Target, a bacterial YlxR family protein: MLERTCLACGRKTAKRELLRLSRTPEGVFVIDARQKLPGRGAYVCPTRACAELLQRKKGLHHGFRQQVPPEIYQRILDFVQETTMIGDNSAD

Starting nanobody: DVQLQASGGGSVQAGGSLRLSCVASQNINDGLPMGWYRQVPGSQRERVALIRGSRINYAGSVEGRFTISRDNAKNSIYLQMNNLKPEDSAVYYCRAIDDPSYWGQGTQVTVSS

The site combined a target helix bearing F79, E82 and T83, the loop after it with M85 and I86, and another loop containing A33 and R34. The binder reached it through all three CDRs and a little framework. Numbering is sequential along each chain, with no antibody scheme. Every structure and binding outcome here came from computation, and none was measured.

The first mutant carried I97→L in CDR3, which I'd call a loser for predicted binding. The binder's I97 had rested against target F79 and T83, and with leucine the complex could not be placed reliably. The two side chains are the same size, so their branching may have mattered. The starting design remained the incumbent.

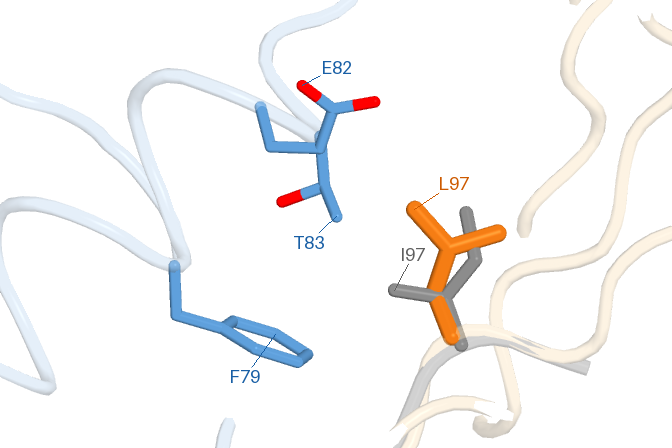
I97→L beside target F79, E82 and T83, with the old side chain gray, the new one orange and target residues blue. Each close-up shows one of several predicted models, with close polar atoms joined by dashes; a bond that most other predictions lack is treated as absent in the text.

G31→R with L32→G, both in CDR1, gave predicted binding superior to the incumbent's, and both were kept. Glycine gave up leucine's packing against target A33 and R34, and the new arginine found no steady partner. The pose shifted, however: the binder's P33 met target A33 and hydrogen-bonded through its backbone to target R34, while framework R47 reached the backbone of target Q81. The benefit probably lay in this reseating, though I could not assign it to either mutation.

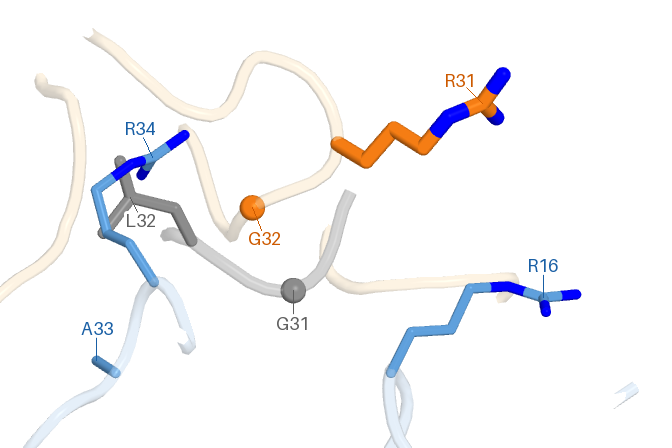
G31→R and L32→G with target R16, A33 and R34.

The R52→W mutant, altered in CDR2, behaved in the model as an improved binder and became the incumbent. In the shifted pose, arginine had leaned only on target P46. Tryptophan kept that contact and added target L19, F79 and T84, while the binder's P33 settled against target F79 and T83. A broad aromatic ring presumably suited this largely nonpolar patch better than a flexible, charged chain.

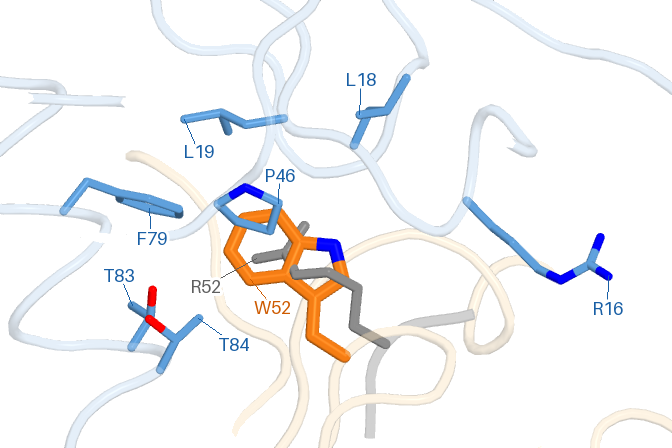
R52→W among target R16, L18, L19, P46, F79, T83 and T84.

With N29→D in CDR1 and N57→Q in CDR2, the predicted hold on the target was tighter, and the pair was carried forward. The binder's N29 had only grazed target R34, whereas aspartate formed a salt bridge with target K36. The longer glutamine traded contact with target I86 for M85 and hydrogen-bonded to the backbone of target T83. Either gain could have been responsible.

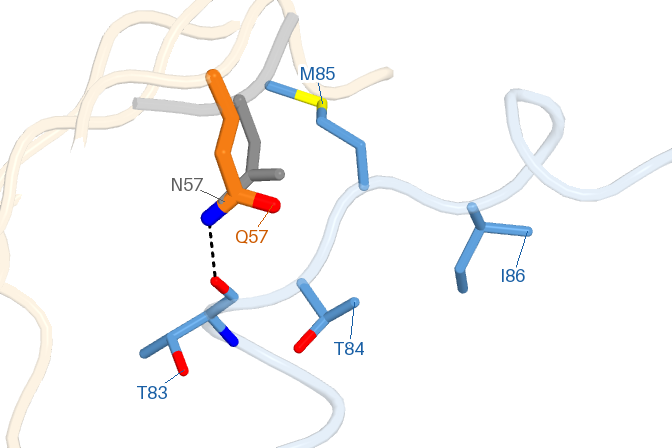
N57→Q with target T83, T84, M85 and I86.

N27→D with G32→E, in CDR1, came out as strongly affinity-reducing in the prediction and was dropped. The binder's N27 had had no steady partner, and G32 had just brushed target A33. No dependable pose emerged for the mutant. The loop may have needed glycine's small size or flexibility, but the added charge at position 27 could also have contributed.

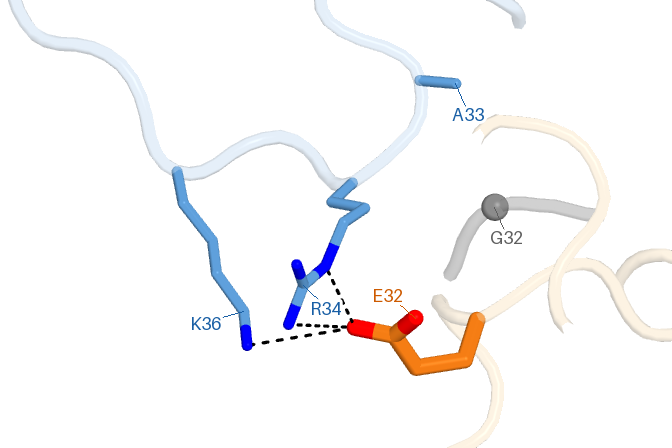
G32→E near target A33, R34 and K36.

Per the model, binding after G53→D and R55→H in CDR2 moved sharply downward. Aspartate gained a salt bridge with target R16, which glycine had scarcely reached. But the binder's R55 had formed a salt bridge and a backbone hydrogen bond with target E17 and lain against target P46, and the shorter, mostly neutral histidine kept none of this. The new ion pair seemed a poor exchange.

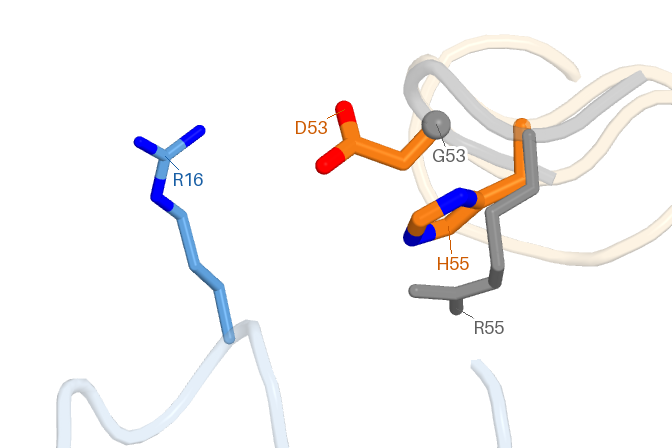
G53→D and R55→H near target R16, with the old binder laid onto the new pose.

I'd count Q57→S with I97→F as a predicted loss. Serine still touched target M85 but lacked glutamine's hydrogen bond to the backbone of target T83, probably for want of reach. Phenylalanine kept isoleucine's contacts with target F79 and T83 and added E82. Either the missing bond or a bulky ring beside the helix could have accounted for the decline.

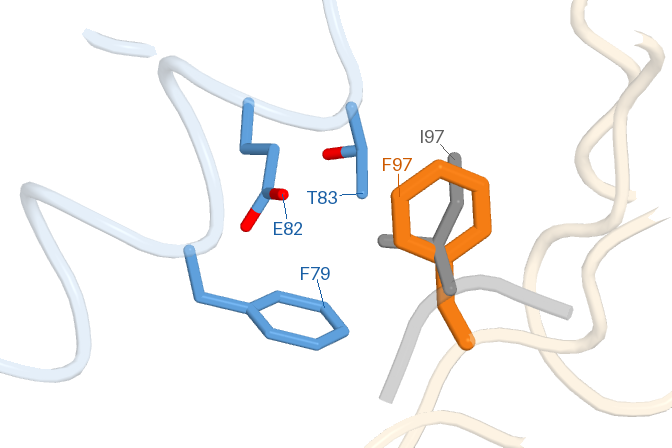
I97→F against target F79, E82 and T83.

G32→R with I97→R left the binder far inferior to the incumbent in computed binding, with no credible pose. One long, charged side chain replaced the glycine beside target A33, and another replaced the isoleucine lying on target F79 and T83. I suspected that neither spot welcomed charge or bulk, although the pair did not separate the two effects.

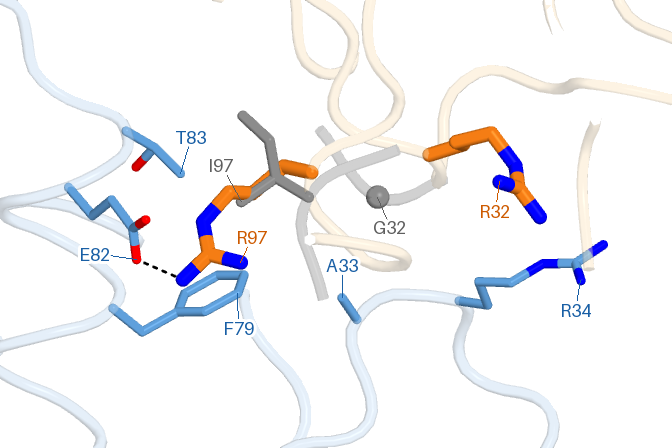
G32→R and I97→R with target A33, R34, F79, E82 and T83.

The P33→Y mutant, changed in CDR1, was modelled as a severely compromised binder. Proline had sat against target F79 and T83. Tyrosine kept F79, reached target L19 and A33, and hydrogen-bonded to the backbone of target L18, yet both it and the binder's W52 lost target T83. The larger ring may have disturbed the neighboring packing, or the loop may have depended on proline's rigidity.

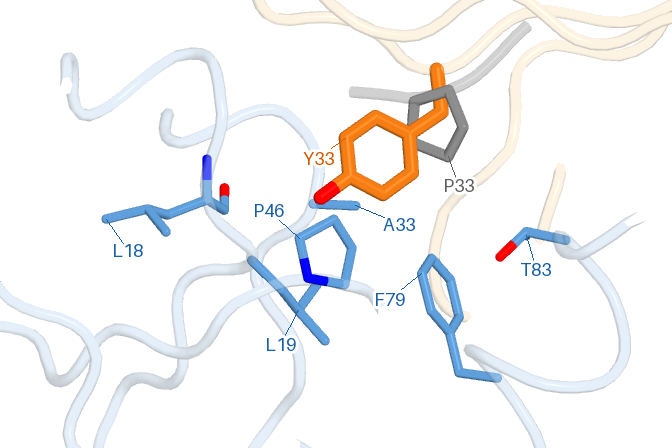
P33→Y among target L18, L19, A33, P46, F79 and T83.

With R31→K and G53→Y, the computed hold was much looser. Lysine made only glancing contacts where arginine had rested on target Q35. Tyrosine lay against target R16 and E17 and hydrogen-bonded to R16, but the binder's W52 and S54 lost their own hydrogen bonds to that stretch. A bulky residue at position 53 plausibly kept CDR2 from approaching closely.

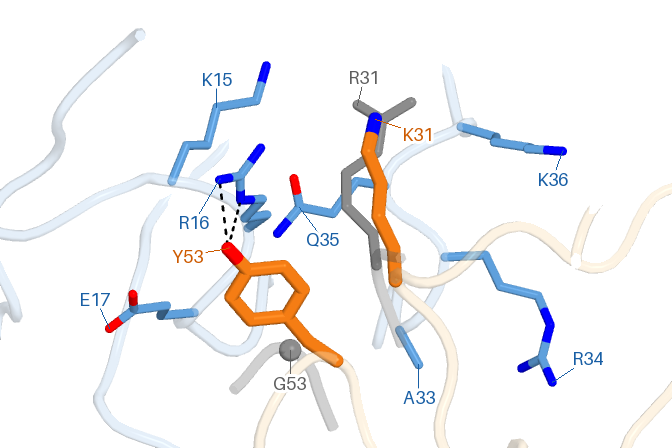
R31→K and G53→Y with target K15 to E17 and A33 to K36.

R31→K with R55→Y was predicted to be heavily affinity-reducing, and the model found no trustworthy arrangement. Tyrosine could not supply the positive charge that the binder's R55 had offered target E17, which fitted the earlier histidine result. Still, R31→K had now appeared in two poor mutants, and I could not exclude a cost from it.

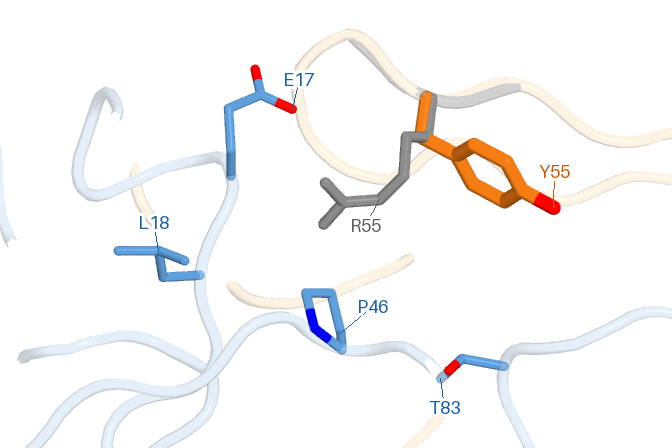
R55→Y near target E17, L18, P46 and T83, with the mutant laid onto the earlier design's pose.

After I28→L and D30→V in CDR1, modelled binding fell steeply. Leucine only skimmed target R34, where isoleucine had had no steady contact, and valine gave up aspartate's salt bridge with target R16. The binder's R31 now lay near that like-charged R16, and its P33 slipped off target F79 and T83. This suggested a rearranged loop, with neither mutation singled out.

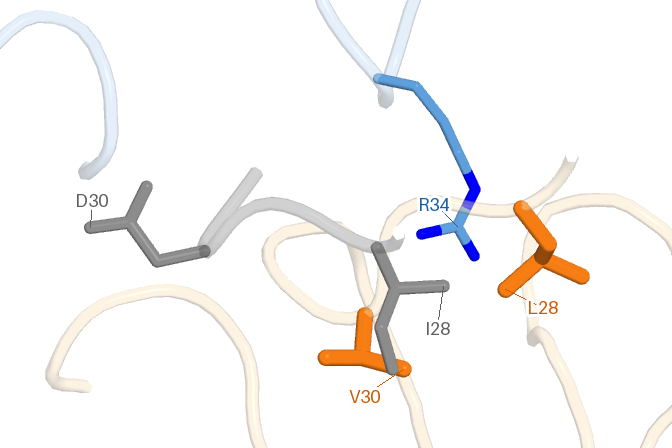
I28→L and D30→V near target R34, with the old binder laid onto the new pose.

I'd call W52→A with G53→H a heavy loser in the prediction, which yielded no reliable complex. The binder's W52 had covered target L19, P46, F79 and T83 and hydrogen-bonded to the backbone of target R16, and a methyl group could hardly replace it. Histidine also added bulk where glycine had lain close to target R16 and E17.

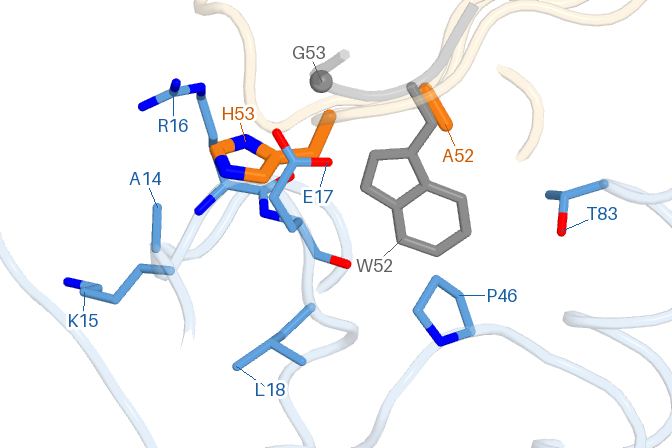
W52→A and G53→H with target A14 to L18, P46 and T83, the mutant laid onto the earlier design's pose.

For predicted binding, D29→Q with P33→F ranked far below the incumbent. Neutral glutamine lost aspartate's salt bridge with target K36, and phenylalanine kept target T83 but not F79. Farther off, the binder's Q57 lost its hydrogen bond to the backbone of target T83. As with tyrosine, a large ring seemed to fit poorly in proline's place, though the lost charge confounded the comparison.

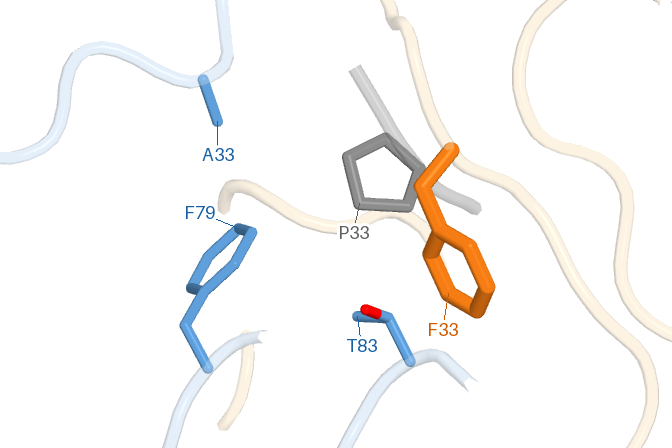
P33→F beside target A33, F79 and T83.

The mutant combining D30→E with R95→H in CDR3 behaved as a weaker binder in the model. Glutamate kept the charge but only brushed target R16, without aspartate's salt bridge. Histidine lost the salt bridge between the binder's R95 and target E82. Both mutations were fairly conservative, but the ion pairs apparently depended on reach and geometry too.

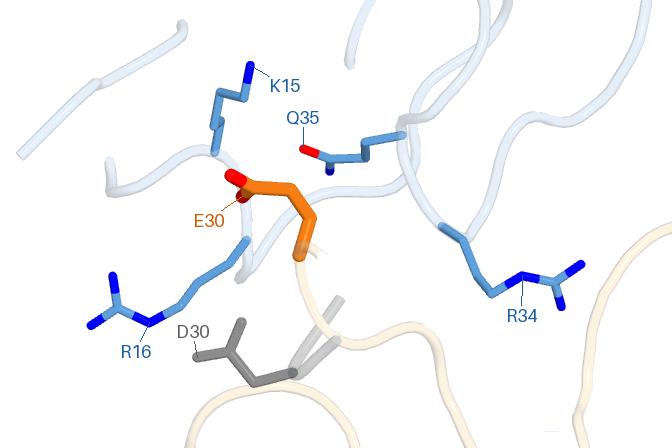
D30→E with target K15, R16, R34 and Q35, the old binder laid onto the new pose.

With D30→V and the CDR3 mutation D99→N, the predicted hold became tighter, and this mutant took over as incumbent. Each mutation removed a salt bridge, to target R16 and R75 respectively. Valine had no steady partner, and asparagine only grazed target I31 and F79. However, the binder's D29 took up target R16, and new backbone hydrogen bonds linked binder N27 to target K36 and binder D29 to target R34. I inferred that CDR1 had found a better seat. Since D30→V had fared badly alongside I28→L, its effect could not be judged apart from its companion.

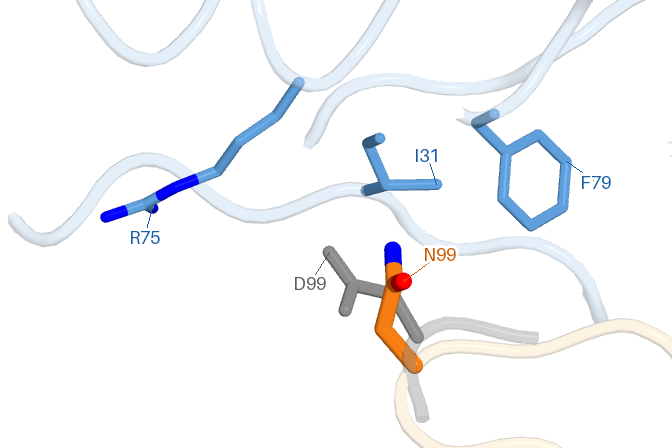
D99→N with target I31, R75 and F79.

I28→Y with I97→L registered as strongly affinity-reducing in the model. Tyrosine leaned on target R34, which isoleucine had hardly met, and leucine kept target F79 and T83 while adding E82. Yet backbone hydrogen bonds from binder D29, P33 and position 97 to target R34 were lost, as was that from binder N27 to target K36. New bonds elsewhere apparently did not compensate, and leucine at 97 had already lowered predicted binding on its own.

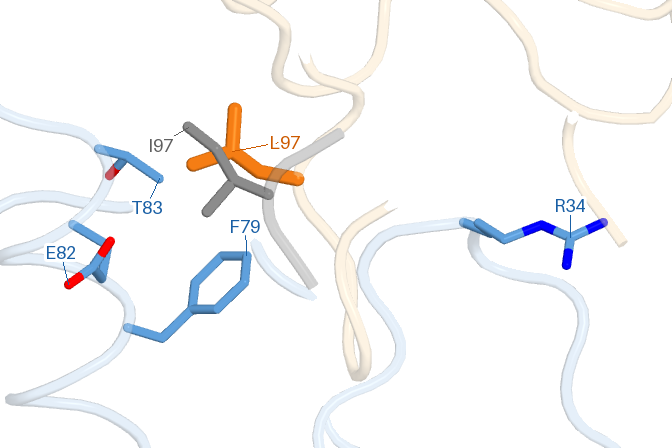
I97→L with target R34, F79, E82 and T83.

Per the model, binding after P33→E dropped sharply, and no convincing pose remained. The binder's proline had nestled among target A33, F79 and T83, with its backbone bonded to target R34. Glutamate would have put a flexible, charged chain into that mostly nonpolar niche. Together with the aromatic replacements, this pointed to a need for proline's compact, rigid shape.

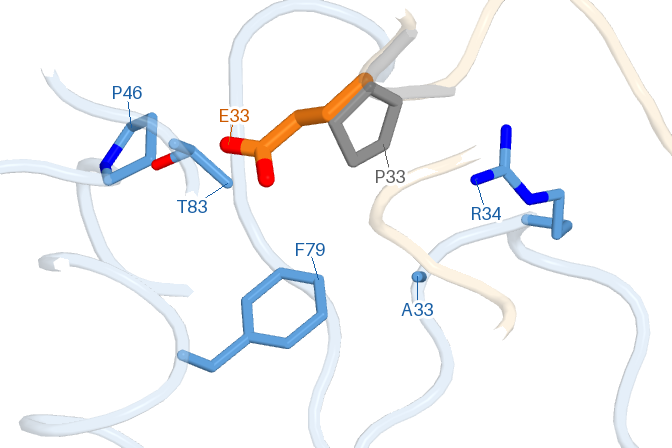
P33→E near target A33, R34, P46, F79 and T83, with the mutant laid onto the earlier design's pose.

The best design overall carried N29→D, D30→V, G31→R, L32→G, R52→W, N57→Q and D99→N. It was predicted to bind far better than the start, with a confidently modelled interface.

Final nanobody: DVQLQASGGGSVQAGGSLRLSCVASQNIDVRGPMGWYRQVPGSQRERVALIWGSRIQYAGSVEGRFTISRDNAKNSIYLQMNNLKPEDSAVYYCRAIDNPSYWGQGTQVTVSS

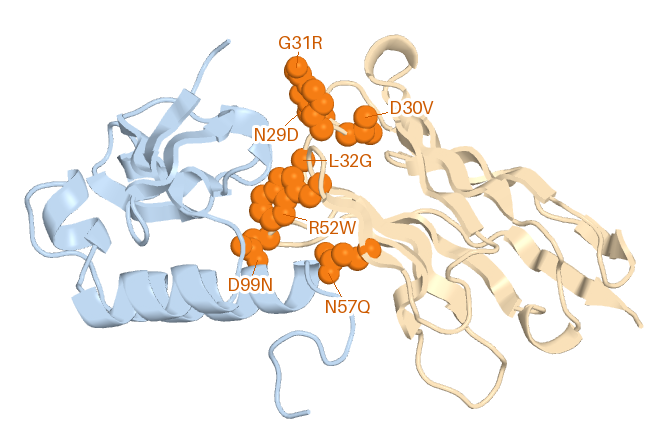
The whole final complex, with the target pale blue, the binder pale orange and side chains that differ from the start as orange spheres.

What the predictions favored against this target was a closely fitted nonpolar center: binder W52 spread over target L19, P46, F79 and T83, with compact P33 and branched I97 also meeting F79 and T83. Around it they favored long basic side chains facing acids, with binder R55 at target E17 and binder R47 and R95 at target E82. Binder aspartates at 29 and 98 answered target R16 and R34, Q57 had the reach to bond to the target backbone at T83 and M85, and the CDR1 backbone bonded to target R34 and K36.

The things to avoid were aromatic or charged replacements for binder P33, leucine at 97, and probably other substitutes there or any loss of W52 or R55. Side chains in place of the binder's glycines at 32 and 53 also fared badly, though only ever tested with a second mutation. An extra contact or salt bridge was no guarantee of better predicted binding, which seemed to depend more on keeping the center packed and the neighboring loops seated.